# Mutating a nanobody against a DUF6314 protein

The target was a DUF6314 domain-containing protein from Rhodobacterales.

Target sequence: MRRNALAGQGGPGLADFAGRWALSRVIDDALAGQRLMAEGFAQLAPDAQGLVYDETVELQLADGQRLNGTRRYLWRADPAGGIAVHFADGRLFHRIAPGGVTSEDRHDCAPDLYVGAYDFTAWPMFRVVWQVRGPRKDYRMETLYRPA

Starting nanobody, numbered sequentially like the target: EVQLQASGGGLVQAGGSLRLSCAASGRIFSRYPMAWFRQAPGKEREFVTAIRWDGKPLSYTDSVKGRFTISRDNAKNTVYLEMNSLKPEDTAVYYCATSLDGDLGGDPNDPGIFYWGQGTQVTVSS

Here is the predicted structure of the unmutated complex.
Amino acid sequence: MRRNALAGQGGPGLADFAGRWALSRVIDDALAGQRLMAEGFAQLAPDAQGLVYDETVELQLADGQRLNGTRRYLWRADPAGGIAVHFADGRLFHRIAPGGVTSEDRHDCAPDLYVGAYDFTAWPMFRVVWQVRGPRKDYRMETLYRPA
Amino acid sequence: EVQLQASGGGLVQAGGSLRLSCAASGRIFSRYPMAWFRQAPGKEREFVTAIRWDGKPLSYTDSVKGRFTISRDNAKNTVYLEMNSLKPEDTAVYYCATSLDGDLGGDPNDPGIFYWGQGTQVTVSS
């Protein structure tokens, strides 16, 4: 097993994410007692300062109806290494650690806590898991990305 | 029945009023905030206002404060947007949206995820 070599040398850098990604997503919402699924695409396109992440998904409801969803993030090289992911208005959301095949970070939005984990061990496929807890939140969101 | 389908749009003269409505299932509606977004021709979709699950408004974008009122009827699983004193710059497609994390549009640190259905056209003539 060569986990340490991949962690030190094999993790993706910012430029490796550029392009179009197919995604599939499962959201398990314990408080609402429901499982939601989505499929769609994310585009990571270069701008002057890094990449713009644009996601378009179709969410499937339990009764078979579908809803559209979109979101945008700004992905920037972090001066300390790795990637800083920002909301579209420029505020910091979380970081992806440099050089590793896994990464975990927290986003405190009191009273809620967001814990996000990236798994690059099957690169170029990668998985992102958000676990979110708060007085009115208890859900897990898992997204699998594949090159499109 | 289409989830998060906005309705009630139309053509109205400046100074006029419209009421938009949007329905969702009770499981979604009773647990999550509801919001209105709009998209004018050639522009990005923008937040208008949102309302908590318990009926308290979260915020209004500055350009609509005092003119637009959001409300919800949990017995009918419906959210409304009362639009008064309409201006030509309010011309847009209006979308009804929800977020799975229970907070929309009011907290700069909340990584909201928005889902919406088809919108309804509002056109305000001068």

All structures and binding outcomes here are computed predictions, and none comes from an assay.

## 1. R31N

We began with R31N in CDR1, which left predicted binding about the same. The arginine had rested against target L31 and A32, while the asparagine instead made a backbone hydrogen bond to target R136. Perhaps the trade was even. The starting nanobody remained the parent sequence, our best so far.

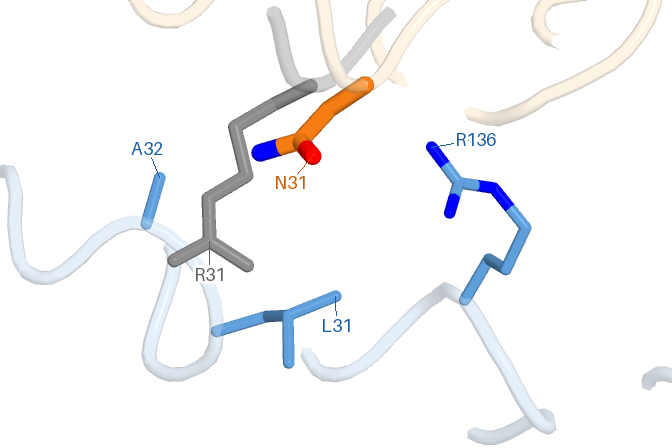
R31N near target L31, A32 and R136, with the old side chain gray, the new one orange and target residues blue. Throughout, dashed lines are the polar contacts of just the one model drawn; the text goes by what most predictions agree on, which may be fewer bonds.

## 2. I113Q

I113Q, in CDR3, was predicted to strengthen binding. Isoleucine had only grazed target R71. Glutamine hydrogen-bonded to target R25, E55 and R71 and lay against T70 and R71. An amide both donates and accepts hydrogen bonds, which probably suited this patch of mixed charge. This variant became the parent sequence.

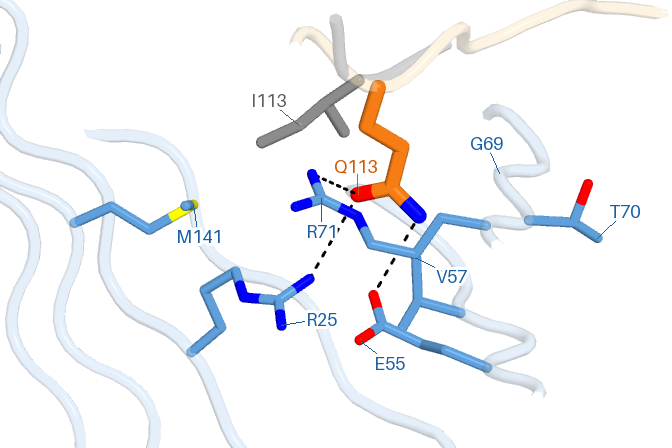
I113Q beside target R25, E55, T70 and R71.

## 3. D101W/Y115Q

The CDR3 pair D101W/Y115Q gave a far poorer predicted binder and was dropped. Binder D101 had touched target Y139, and binder Y115 had covered target L59, L67, N68 and G69. The variant could not be placed reliably. Added bulk at 101 or the missing ring at 115 could have been responsible.

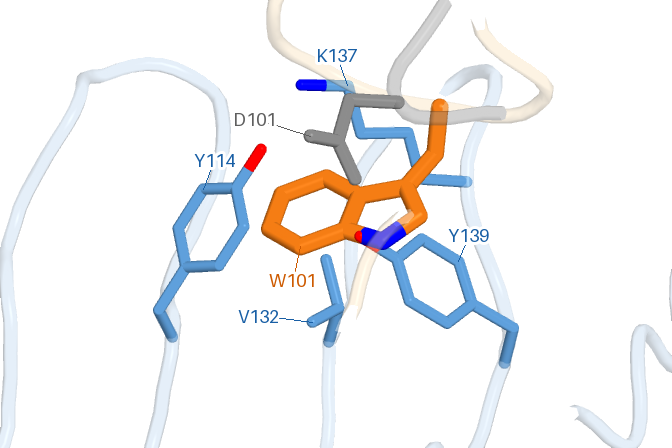
D101W, overlaid on the earlier pose, near target Y114, K137 and Y139.

## 4. Y32H/N109R

With Y32H in CDR1 and N109R in CDR3, predicted binding hardly changed, and the parent sequence stayed. Histidine kept the tyrosine's hydrogen bond to target D29, lost the one to Q34 and touched A32. Arginine gave up the asparagine's bonds to target R91, H107 and D108, and the pose shifted. The contacts did not explain why these losses were tolerated.

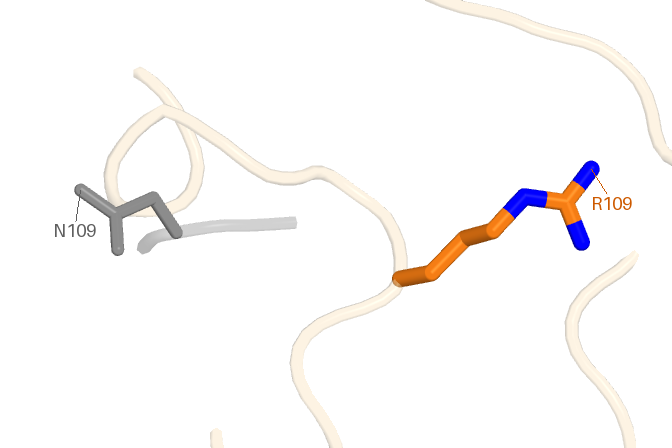
N109R, with the old binder overlaid on the new pose and no target residue close enough to draw.

## 5. Y115T

On its own, Y115T was predicted to weaken binding sharply, and we discarded it. No trustworthy pose emerged. Threonine was probably too short to replace the CDR3 ring that had spread across target L59, L67, N68 and G69.

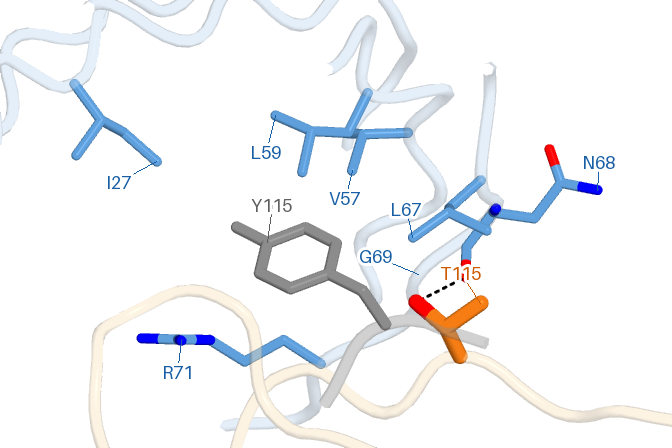
Y115T facing target L59, L67, N68 and G69.

## 6. Y32L

Back in CDR1, Y32L made a much poorer predicted binder and was not kept. Tyrosine had hydrogen-bonded to target D29 and Q34, which a leucine side chain cannot do. That loss was a plausible cause, though the variant's pose was too uncertain to inspect.

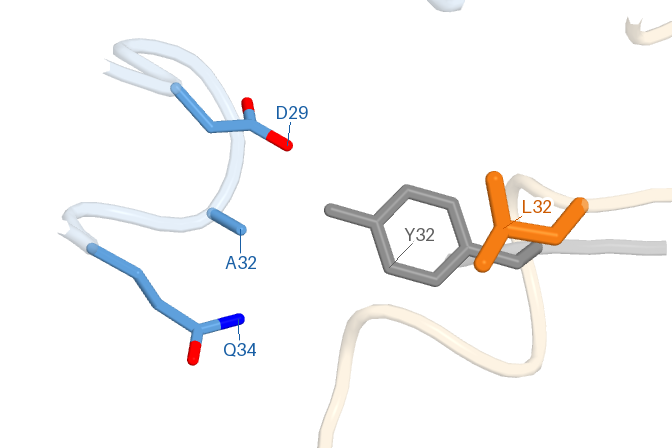
Y32L near target D29, A32 and Q34.

## 7. Q113E

Q113E was predicted to weaken binding, so glutamine stayed in CDR3. Glutamate still touched target R71 but lost the hydrogen bonds to R25, E55 and R71. Despite the nearby arginines, a carboxylate probably fitted badly beside the acidic E55. Binder P108 and N109 also lost bonds to the target, while binder D103 gained a salt bridge to target K137.

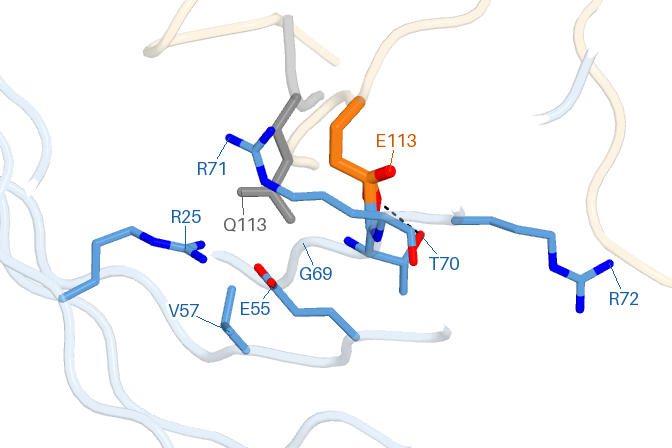
Q113E among target R25, E55 and R71.

## 8. P108G

P108G, also in CDR3, yielded a poorer predicted binder and was set aside. Proline had leaned on target R91 and bonded to it through the backbone. Glycine held no lasting contact, and binder N109 lost its bonds to target H107 and D108. The rigid proline may have been bracing this stretch of loop.

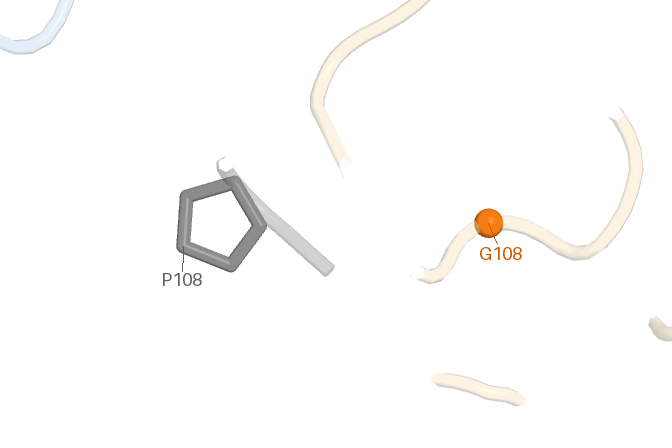
P108G, with the old binder overlaid on the new pose and no target residue within drawing range.

## 9. R31Y/L104V

Together, R31Y in CDR1 and L104V in CDR3 were predicted to strengthen binding. In the parent sequence, binder R31 had touched target L31 and A32 and bonded to the backbone of R136, bringing like charges close. Tyrosine kept the packing without that repulsion, and binder Y32 gained contact with target A32. Neither residue at 104 engaged the target steadily. We could not divide the credit, and both mutations entered the parent sequence.

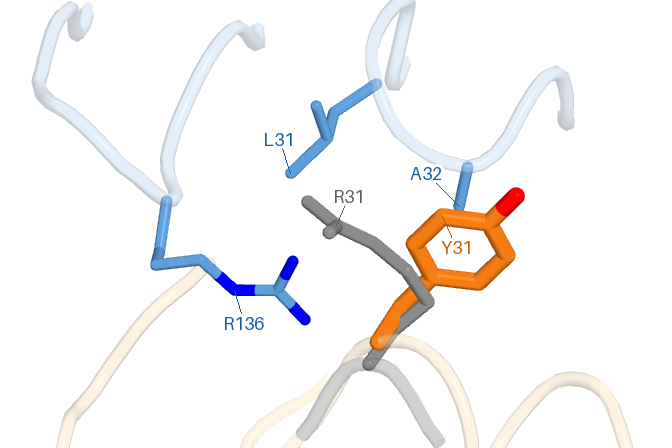
R31Y next to target L31, A32 and R136.

## 10. S30D/Y115A

A far poorer predicted binder came from S30D/Y115A, and neither mutation was retained. In CDR1, aspartate preserved the serine's backbone hydrogen bond to target R136. In CDR3, alanine reached only target L67, where tyrosine had also covered L59 and G69. Given Y115T, the missing ring was the likelier cause, although S30D was not tested alone.

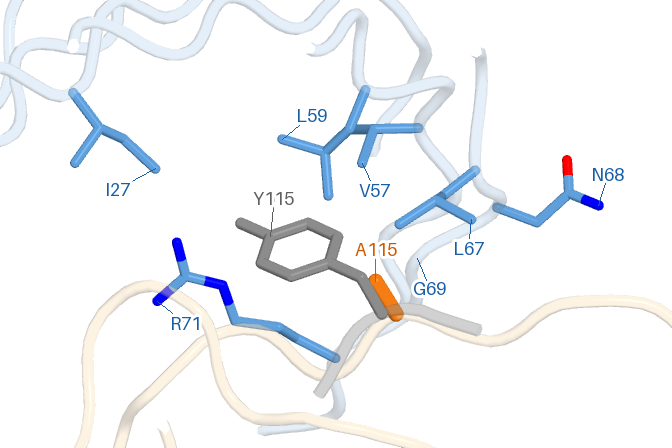
Y115A opposite target L59, L67 and G69.

## 11. Y32T/Y115F

Y32T/Y115F was predicted to weaken binding and went no further. Phenylalanine reproduced the CDR3 tyrosine's packing on target L59, L67 and G69. Threonine, however, lost the hydrogen bonds to target D29 and Q34, and its CDR1 neighbors R27, S30 and Y31 lost contacts too. This pointed toward position 32, without clearing Y115F.

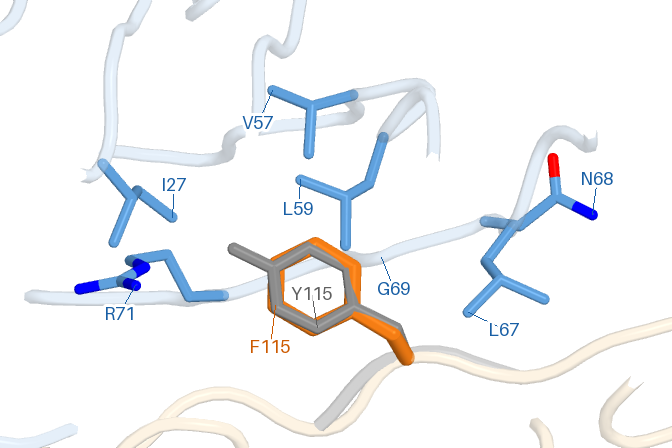
Y115F against target L59, L67 and G69.

## 12. P33G

The CDR1 mutation P33G produced a better predicted binder and became part of the parent sequence. Neither proline nor glycine touched the target consistently, so the effect was presumably indirect. Binder L100 moved from target L36 and L59 to I27 and Y139, and binder S30 lost its bond to target R136. A more flexible backbone may have let the loops resettle, but the contacts gave no clear explanation.

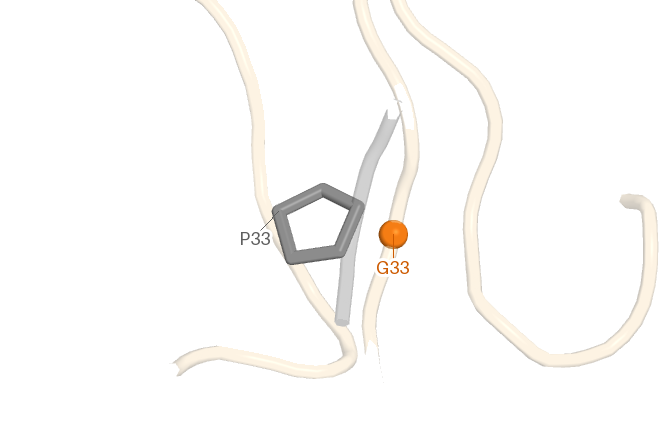
P33G, with no target residue near enough to draw.

## 13. N109V

N109V was predicted to weaken binding greatly, and we kept the CDR3 asparagine. It had hydrogen-bonded to target R91 and H107 and touched C109, whereas valine met only target F87. Binder P108 and D110 also lost contacts. Since Y32H/N109R had tolerated losing similar bonds, the trouble may have been valine's branched, nonpolar side chain in this loop.

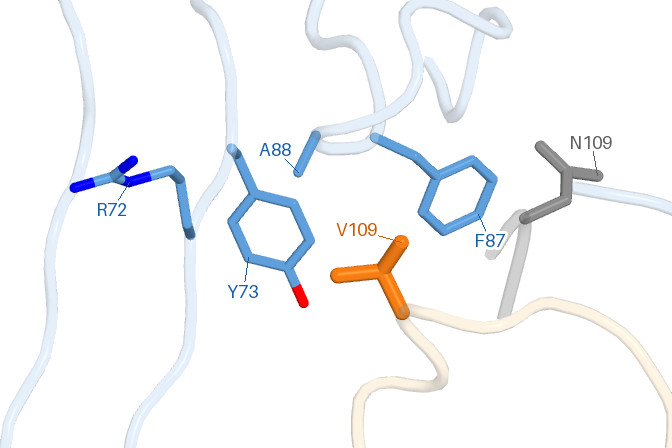
N109V, with the old binder overlaid on the new pose, near target R72, Y73, F87 and A88.

## 14. R27Y/G102R

Combining R27Y in CDR1 with G102R in CDR3 made a much poorer predicted binder, which was dropped. Tyrosine still touched target Q34 but lost the arginine's hydrogen bond to the A32 backbone. At 102, a backbone-to-backbone bond with target R136 gave way to an arginine that bonded to R136's backbone and lay against that residue. The lost CDR1 bond or the adjacent positive charges might have been to blame.

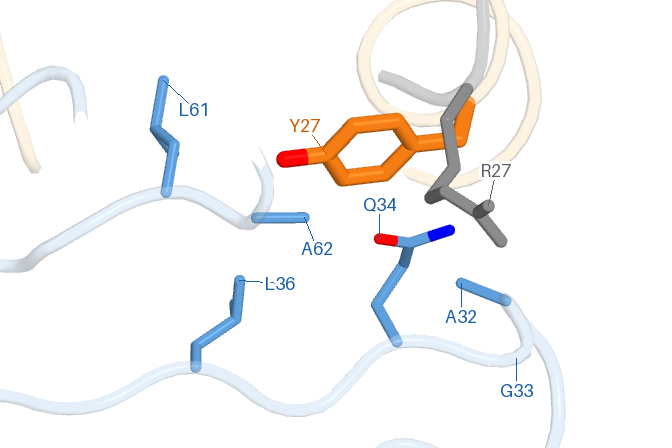
R27Y near target A32, Q34 and L36.

## 15. Y32N

Y32N was predicted to weaken binding severely and was rejected. Tyrosine had bonded to target D29 and Q34 and packed against D29 and A32, but asparagine sustained none of this. Polarity alone seemed insufficient at this CDR1 position without the ring's reach.

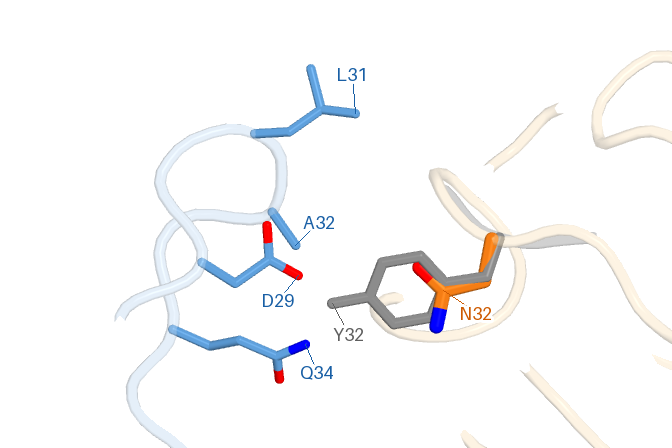
Y32N facing target D29, A32 and Q34.

## 16. Y32H

By itself, Y32H was a poorer predicted binder, so the parent sequence stood. Histidine retained the hydrogen bond to target D29 but lost the bond to Q34 and the tyrosine's packing. A smaller polar ring apparently did part of the job. Its earlier neutral result had come alongside N109R, in a different parent sequence.

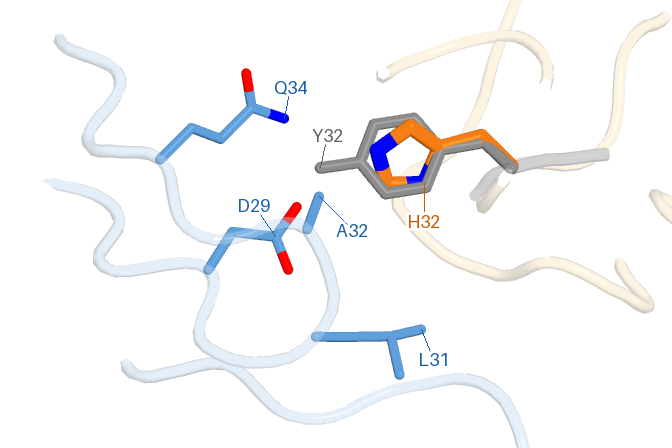
Y32H beside target D29, A32 and Q34.

## What the predictions favor

The best design, from variant 12, carried R31Y/P33G/L104V/I113Q. It was a far better predicted binder than the start, with a confidently modelled interface.

Final sequence: EVQLQASGGGLVQAGGSLRLSCAASGRIFSYYGMAWFRQAPGKEREFVTAIRWDGKPLSYTDSVKGRFTISRDNAKNTVYLEMNSLKPEDTAVYYCATSLDGDVGGDPNDPGQFYWGQGTQVTVSS

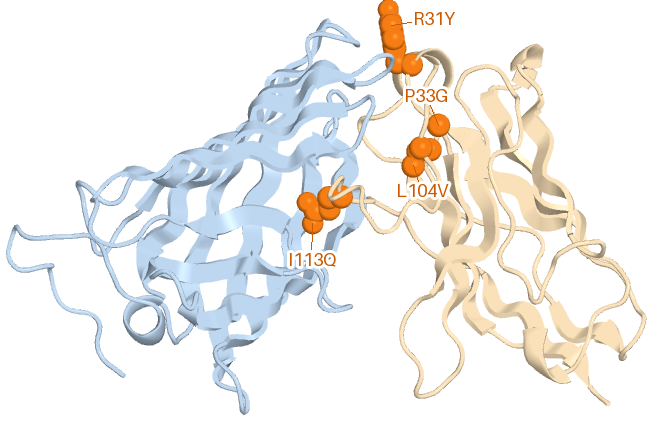
The final complex, with the target pale blue, the binder pale orange and side chains that differ from the start as orange spheres.

In CDR3, the predictions favor a neutral amide at 113 for target R25 and E55, and an aromatic ring at 115 over target L59 and L67. They also favor binder P108 and N109 against target R91 and H107. Binder P111, against target F87, F93 and Y114, and framework W116, paired with the target N68 backbone, contributed contacts but were never varied.

In CDR1, they favor tyrosine at 32 to reach target D29 and Q34, and glycine over proline at 33. Tyrosine at 31, beside target L31 and A32, was favored only in combination with L104V.

The changes to avoid, on these predictions, are smaller side chains at binder 32, non-aromatic ones at 115, glutamate at 113, glycine at 108, valine at 109 and the R27Y/G102R pair.